The target is a nitrogen regulatory protein of the P-II family, from Bacteroidales.

Target sequence: MKLIVVMSVEDVKDSILAILQKASVPVLSMVDTKGMKPAVSLAFAASWLGKEKQIYNSLLYFSFTDEEKANRVVSLIDEYNNQEKCIFPAHAFVLPVENSSLK

Starting minibinder sequence: GKKEIKESYEVKVNIEDPEKIEEAVDKLAKAMSKYYKVSEEDIRKALRLILEALFEKTPGFFSEITVRIIVFASH

Co-folded model of the target and the binder:
């Protein structure tokens, strides 16, 4: 069991959702950052979010899924970034879920 | 092909208030446990890390966020 996290600007939401669906991710959680203050320090945000310089109107997507699907998402996001001329590429991260069990 | 969203669920969270963050984590974990094959406790741990990272790394950056759970139509 893995936690897949994706971050992108809102403008590419439909492309990211299509990638997640292509990777067979069955359920998605999405964080909408509406109400974000635009004057927040971009240097601080960039240091945490990698190369993303503006997180205004940014979306965060996450899902608990298996390792195969999570790795497929990473591969598809990398391919998307290579093919597109986006100023703000999408970012994907895979984190382990080490203690998940049915209770 | 066409994307099909079968169901969605939204939670609005005021992240300027730490007490509201804890309320949101509990509410989201209960809702998310219906859709993921992951215990509420593990969901709470992951949500707390994600939300606190957003809050800690971008203080004052968000005043309110909306978390949506989207279920894609399978097959």

Every structure and outcome described here is a computed prediction, and none is an experimental measurement.

## Mutant 1: E16Y, T66E

The E16Y and T66E substitutions are predicted to be neutral for affinity. Binder position 16 has no steady target contact in either form. Glu66 brings a negative charge near the target's Asp32 but keeps Thr66's backbone hydrogen bond to it, which may explain the tolerance. The starting design remains the parent, the best design so far and the base for the next mutant.

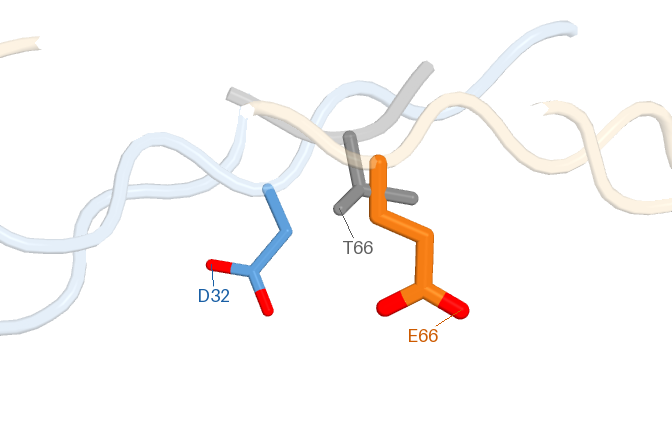
T66E beside target Asp32, with the old side chain in gray, the new one in orange and the target residue in blue. Only one of the repeated predictions is pictured each time, with dashes for its possible hydrogen bonds; the discussion ignores those that don't recur across predictions.

## Mutant 2: Y36K, K57R

The Y36K/K57R form is predicted to perform worse than the parent and is dropped. The binder's Tyr36 lies against target Val27, Ser63 and Phe64 and hydrogen-bonds to Ser29 and the Phe62 backbone, whereas binder Lys57 only grazes target Trp48. Losing the tyrosine is the likelier cause, but the mutant cannot be placed reliably on the target, so its contacts are unknown.

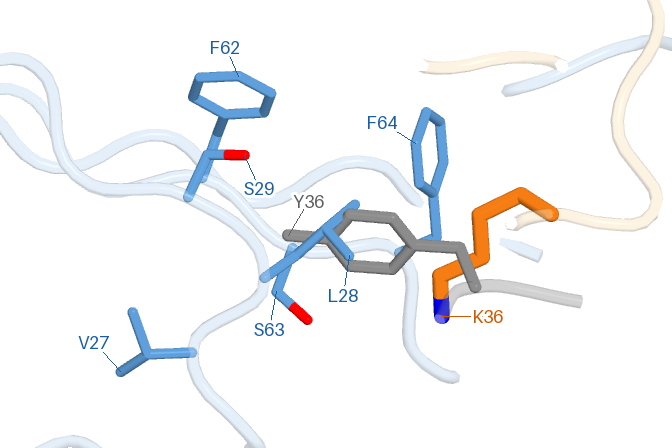
Y36K with target Val27, Leu28, Ser29, Phe62, Ser63 and Phe64.

## Mutant 3: D42N, R68E

With D42N and R68E, the modelled interface is likely equal to the parent's. In the binder's second helix, position 42 trades a hydrogen bond to the target's Ser100 backbone for contact with Val97. In its second strand, Glu68 removes a positive charge near target Lys13 and rests against Met30, keeping the backbone bond there. The parent stays.

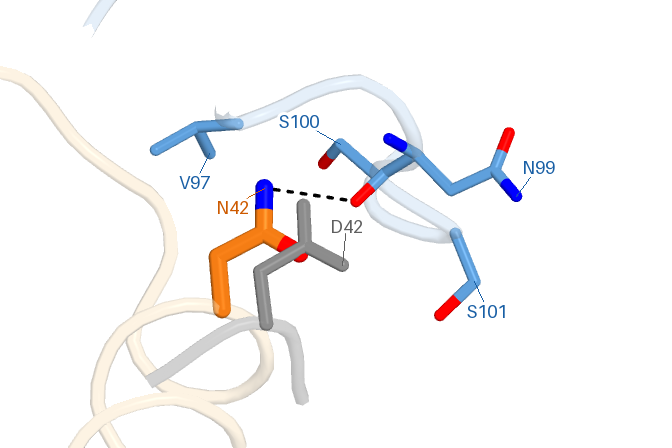
D42N with target Val97, Asn99, Ser100 and Ser101.

## Mutant 4: E64V, I70L

E64V and I70L leave predicted binding as it is, and neither is kept. Binder position 64 stays at the fringe of the interface. Leu70, like the isoleucine before it, pairs its backbone with target Leu28 and nestles against that residue, as suits a swap between similar hydrophobic side chains.

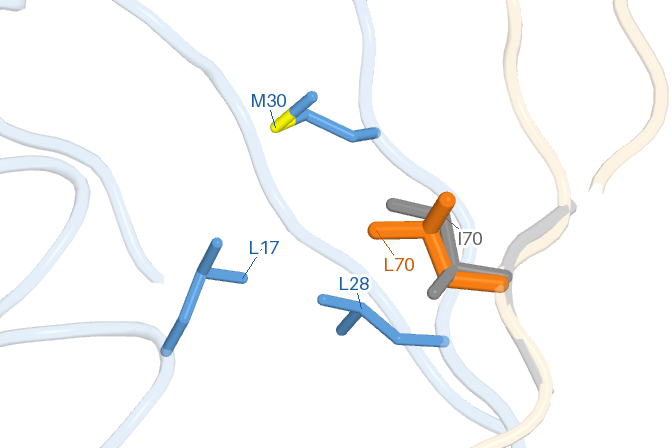
I70L with target Leu17, Leu28 and Met30.

## Mutant 5: M32L, R68K

The M32L and R68K substitutions enhance predicted affinity, giving a new parent. In the binder's first helix, Leu32 keeps methionine's contact with target Phe62 but not with Phe64. Binder Lys68 retains the backbone bond to target Met30, now leans on it too, and avoids arginine's close approach to Lys13. Less repulsion could help, but Glu68 offered similar changes without a gain, so neither substitution can take sole credit.

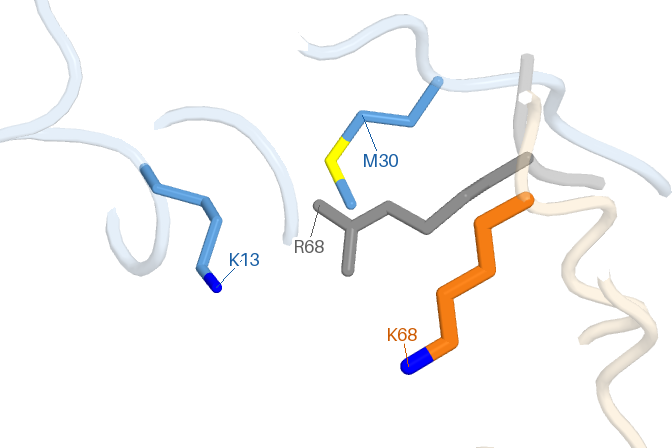
R68K with target Lys13 and Met30.

## Mutant 6: K3V, E4K

The K3V/E4K form is predicted to perform far better than the parent and replaces it. Binder Lys3, salt-bridged to target Asp14 at the start, has no steady contact in the parent. Val3 settles onto Leu17 and Ala18 of a target helix, plausibly a better match for that nonpolar patch. Binder position 4 goes from touching target Gln21 to bonding it through the backbone, and binder Ala73 gains a similar hydrogen bond.

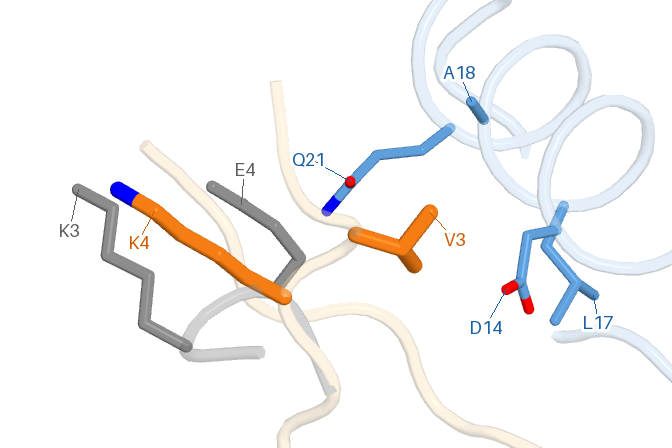
K3V and E4K with target Asp14, Leu17, Ala18 and Gln21, the old binder laid onto the new pose.

## Mutant 7: F61W, I65D

With F61W and I65D, the modelled interface is far worse, and the parent stays. Binder Phe61 lies against target Val40 and Phe44, while the bulkier tryptophan meets Pro38 instead. Binder Asp65 adds charge where isoleucine made only glancing contact. The binder shifts and its Val3 leaves target Leu17 and Ala18, suggesting that the disruption spreads well beyond the substituted sites.

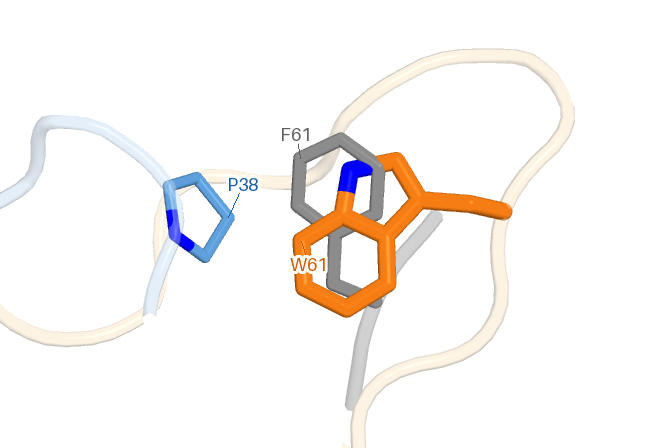
F61W with target Pro38, the old binder laid onto the new pose.

## Mutant 8: V38L, D42A

V38L and D42A strengthen predicted binding, and both are carried forward. Binder Leu38 keeps valine's contacts with target Met1 and Phe64 and extends to Val97 and Asn99, while the small binder Ala42 largely withdraws from Val97. The longer leucine may fill this corner better, though the two changes are not tested separately. Nearby, binder Tyr36 switches its hydrogen bonds to target Ser63 and the Val27 backbone.

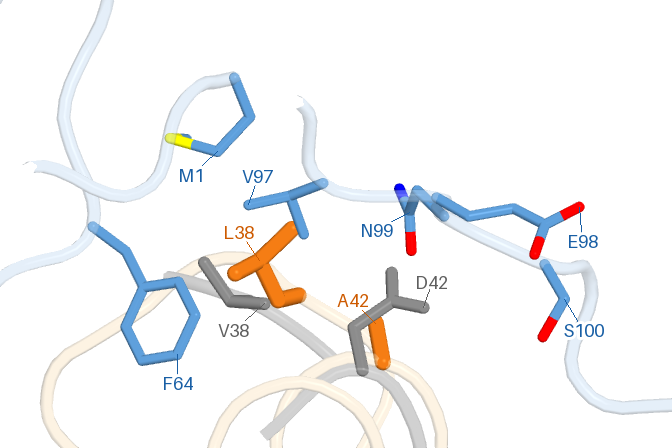
V38L and D42A with target Met1, Phe64, Val97, Glu98, Asn99 and Ser100.

## Mutant 9: F61D, I69F

The F61D and I69F substitutions sharply reduce predicted affinity and are discarded. Neither position makes more than marginal target contact before or after, so direct contacts do not explain the drop. The effect may be indirect: binder Leu32 loses target Phe62, and binder Lys45 loses its salt bridge to target Glu98.

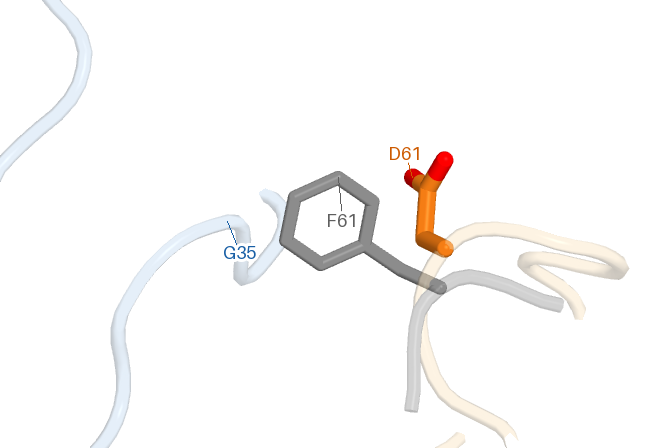
F61D with target Gly35, the old binder laid onto the new pose.

## Mutant 10: K45M, F62L

The K45M/F62L form is predicted to perform on a par with the parent, which stays. Uncharged Met45 gives up the binder's salt bridge to target Glu98, suggesting that this pairing is dispensable. Binder position 62 has no lasting target contact with either side chain.

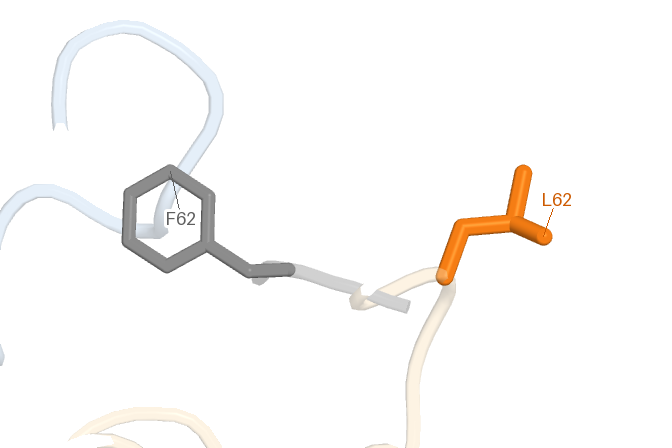
F62L, with the old binder laid onto the new pose and no target residue close enough to draw.

## Mutant 11: E41K, F62I, F72L, H75N

With E41K, F62I, F72L and H75N, the modelled interface improves, and this becomes the parent. Of these binder positions, only 72 steadily touches the target. Leucine keeps phenylalanine's contacts with target Leu20, Gln21 and Leu28 and its backbone bond to Pro26, but no longer packs against that proline. Binder Ile70 gains contact with target Met30. These modest changes do not reveal which substitution helps.

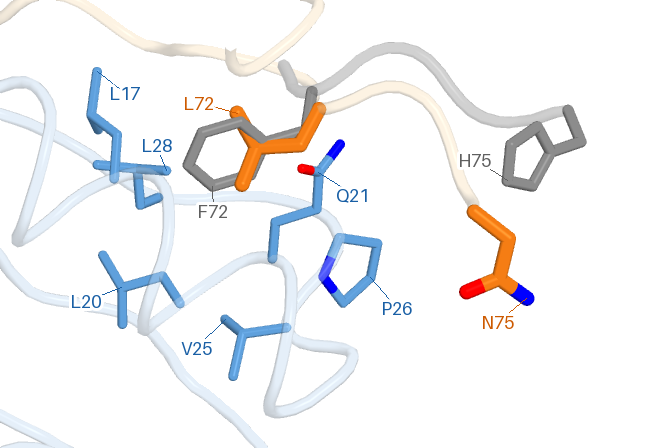
F72L and H75N with target Leu17, Leu20, Gln21, Val25, Pro26 and Leu28.

## Mutant 12: T58S, V71T

T58S and V71T weaken predicted binding and are dropped. Binder Ser58 brushes target Met36 and Lys37, where threonine had no steady contact, and binder position 71 skims target Pro26 and Val27 in both forms. Its neighbor Ile70 stops packing against target Leu28, hinting at a disturbed strand, though the cause is unclear.

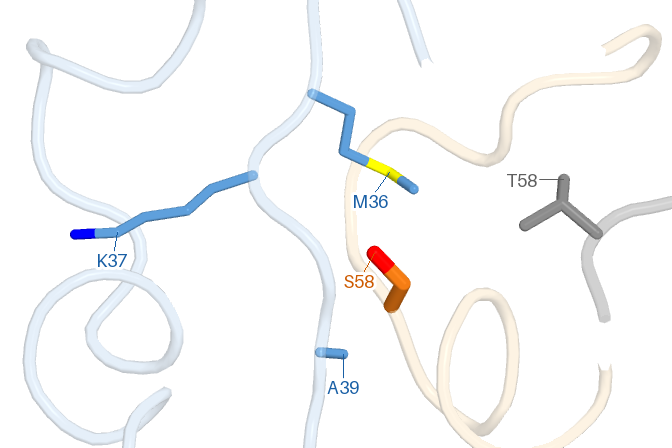
T58S with target Met36, Lys37 and Ala39, the old binder laid onto the new pose.

## Mutant 13: L38I, A46T, E56L, L72N

The L38I, A46T, E56L and L72N substitutions greatly reduce predicted affinity, so the parent stays. Binder Asn72 gains a hydrogen bond to the target's Val25 backbone but loses Leu20 and Leu28, probably a poor trade on a hydrophobic surface. The binder's Ile38 loses target Val97 and Asn99, its Leu56 loses Val40, and its Thr46 adds Leu3. The pose also shifts, so blame may be shared.

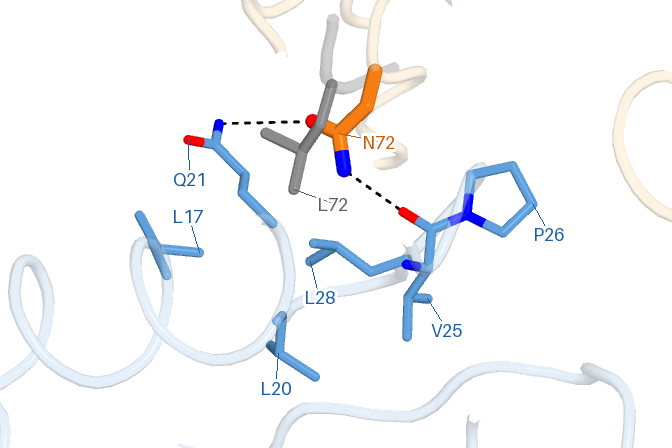
L72N with target Leu17, Leu20, Gln21, Val25, Pro26 and Leu28.

## Mutant 14: A46S, K57A

The A46S/K57A form is expected to perform about as well as the parent and is not kept. Binder Ser46 preserves alanine's contact with target Phe64. Binder Ala57, unlike the unengaged lysine, makes a backbone bond to target Lys37 and touches Lys37, Ala39 and Val40. Extra contact here brings no net gain.

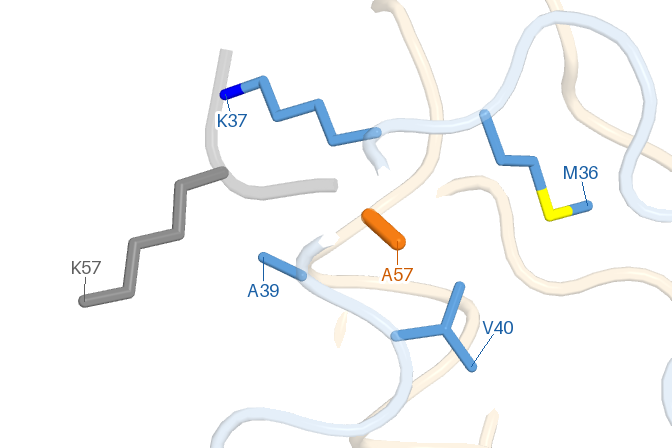
K57A with target Met36, Lys37, Ala39 and Val40, the old binder laid onto the new pose.

## Mutant 15: Y35V, T66I

With Y35V and T66I, the modelled interface is much worse, and both are discarded. Binder Val35 still touches target Val27, and binder Ile66 turns a glancing contact into a backbone bond with target Asp32, although neighboring Val67 loses target Val31. The contacts hardly explain so large a drop. Tyrosine's bulk may help support the binder's own fold.

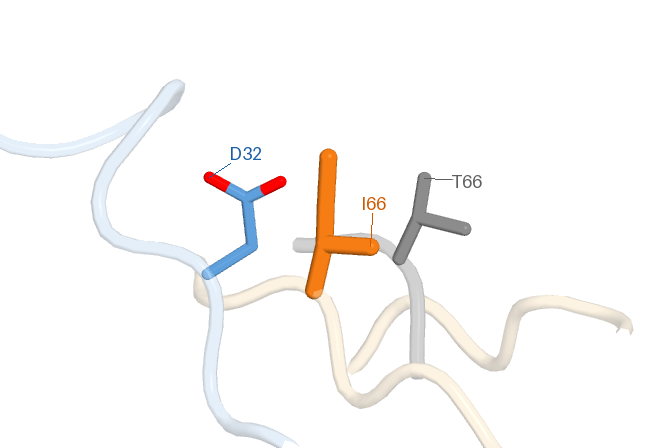
T66I with target Asp32.

## Mutant 16: I43F, F55N

I43F and F55N markedly weaken predicted binding, and the parent stays. Binder Phe43 still meets target Phe64, but binder Leu32 loses target Phe62, perhaps because the larger ring crowds the site. Binder Asn55 gives up only a faint contact with target Val40, though replacing an aromatic with a polar side chain could also unsettle the binder itself.

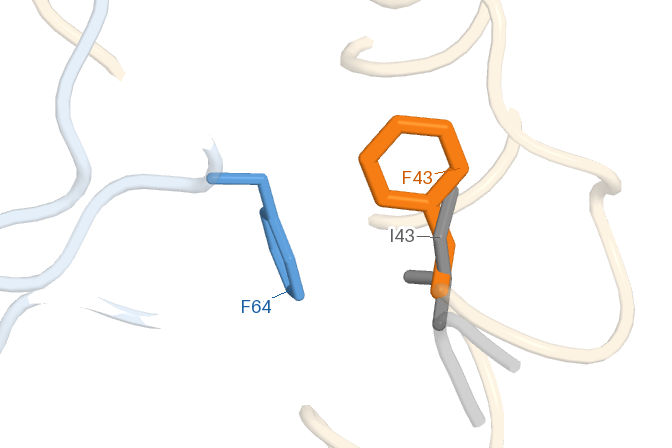
I43F with target Phe64.

## Mutant 17: L32H, I43L, F55Y, V71T

The L32H, I43L, F55Y and V71T substitutions are together neutral for predicted affinity and are not kept. The binder's His32 holds target Phe62 and adds a hydrogen bond to Ser29, while its Leu43 holds Phe64. Binder Tyr55 has no steady contact, and Thr71 remains marginal. An aliphatic residue at 43 and an aromatic at 55 appear easier to accommodate than the previous mutant's pair, and V71T does not always accompany a loss.

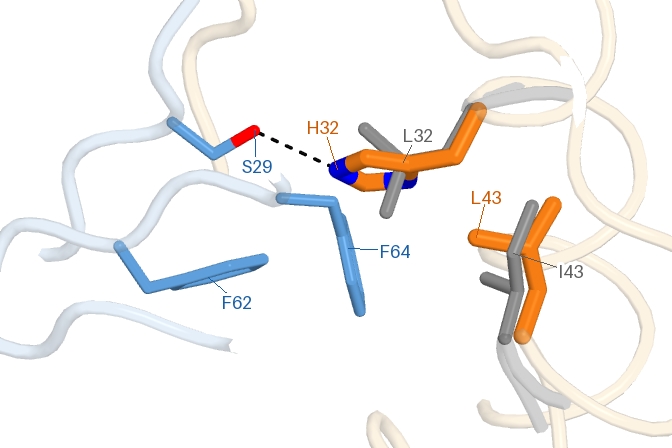
L32H and I43L with target Ser29, Phe62 and Phe64.

## Mutant 18: I15V, A73S

The I15V/A73S form is predicted to perform far worse than the parent and is dropped. Binder Val15 loses a slight touch on target Met36, and binder Ser73 keeps alanine's backbone bond to target Gln21. Neighboring Leu72 loses target Leu20, which may contribute, but the size of the drop is unexplained.

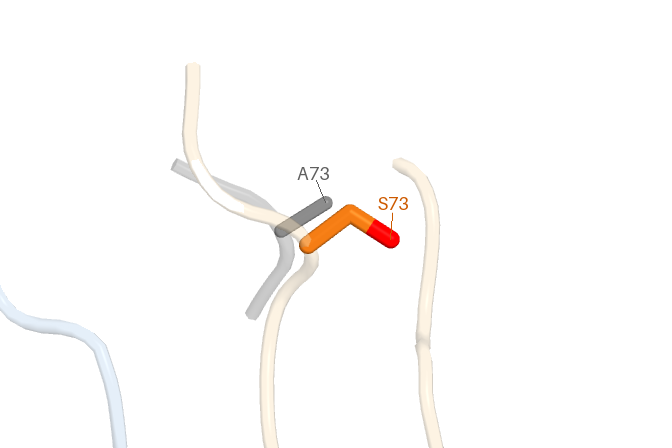
A73S, with no target residue close enough to draw.

## What this target wants

The best design is mutant 11, predicted to bind far better than the start. It carries K3V, E4K, M32L, V38L, E41K, D42A, F62I, R68K, F72L and H75N.

Final sequence: GKVKIKESYEVKVNIEDPEKIEEAVDKLAKALSKYYKLSEKAIRKALRLILEALFEKTPGFISEITVKIIVLASN

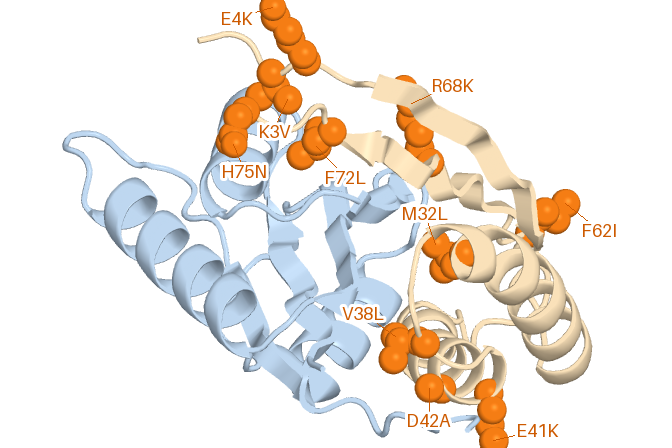
The final complex, with the target in pale blue, the binder in pale orange and side chains that differ from the start as orange spheres.

The predictions favor a binder strand that pairs with the target, bonding the backbones of binder positions 68, 70 and 72 to target Met30, Leu28 and Pro26. Position 68 tolerates either charge, 70 accepts isoleucine or leucine, and 72 appears to need a hydrophobic side chain for target Leu20 and Leu28. A compact nonpolar residue at binder position 3 suits the helix at target Leu17 and Ala18.

They also favor covering target Phe62 and Phe64 with largely aliphatic side chains at binder positions 32, 38, 43, 47 and 50, plus a small one at 46. Leucine at 38 reaches on to target Val97, and binder Tyr35 and Tyr36 lie against target Val27, with Tyr36 adding hydrogen bonds.

Because substitutions come in groups, the warnings are tentative. The predictions disfavor replacing those tyrosines, making binder position 72 polar, enlarging 43 to phenylalanine, or swapping binder Phe61 for tryptophan or aspartate. They give little reason to trade hydrophobic packing for an extra hydrogen bond, or to assume that a residue with little target contact is free to change.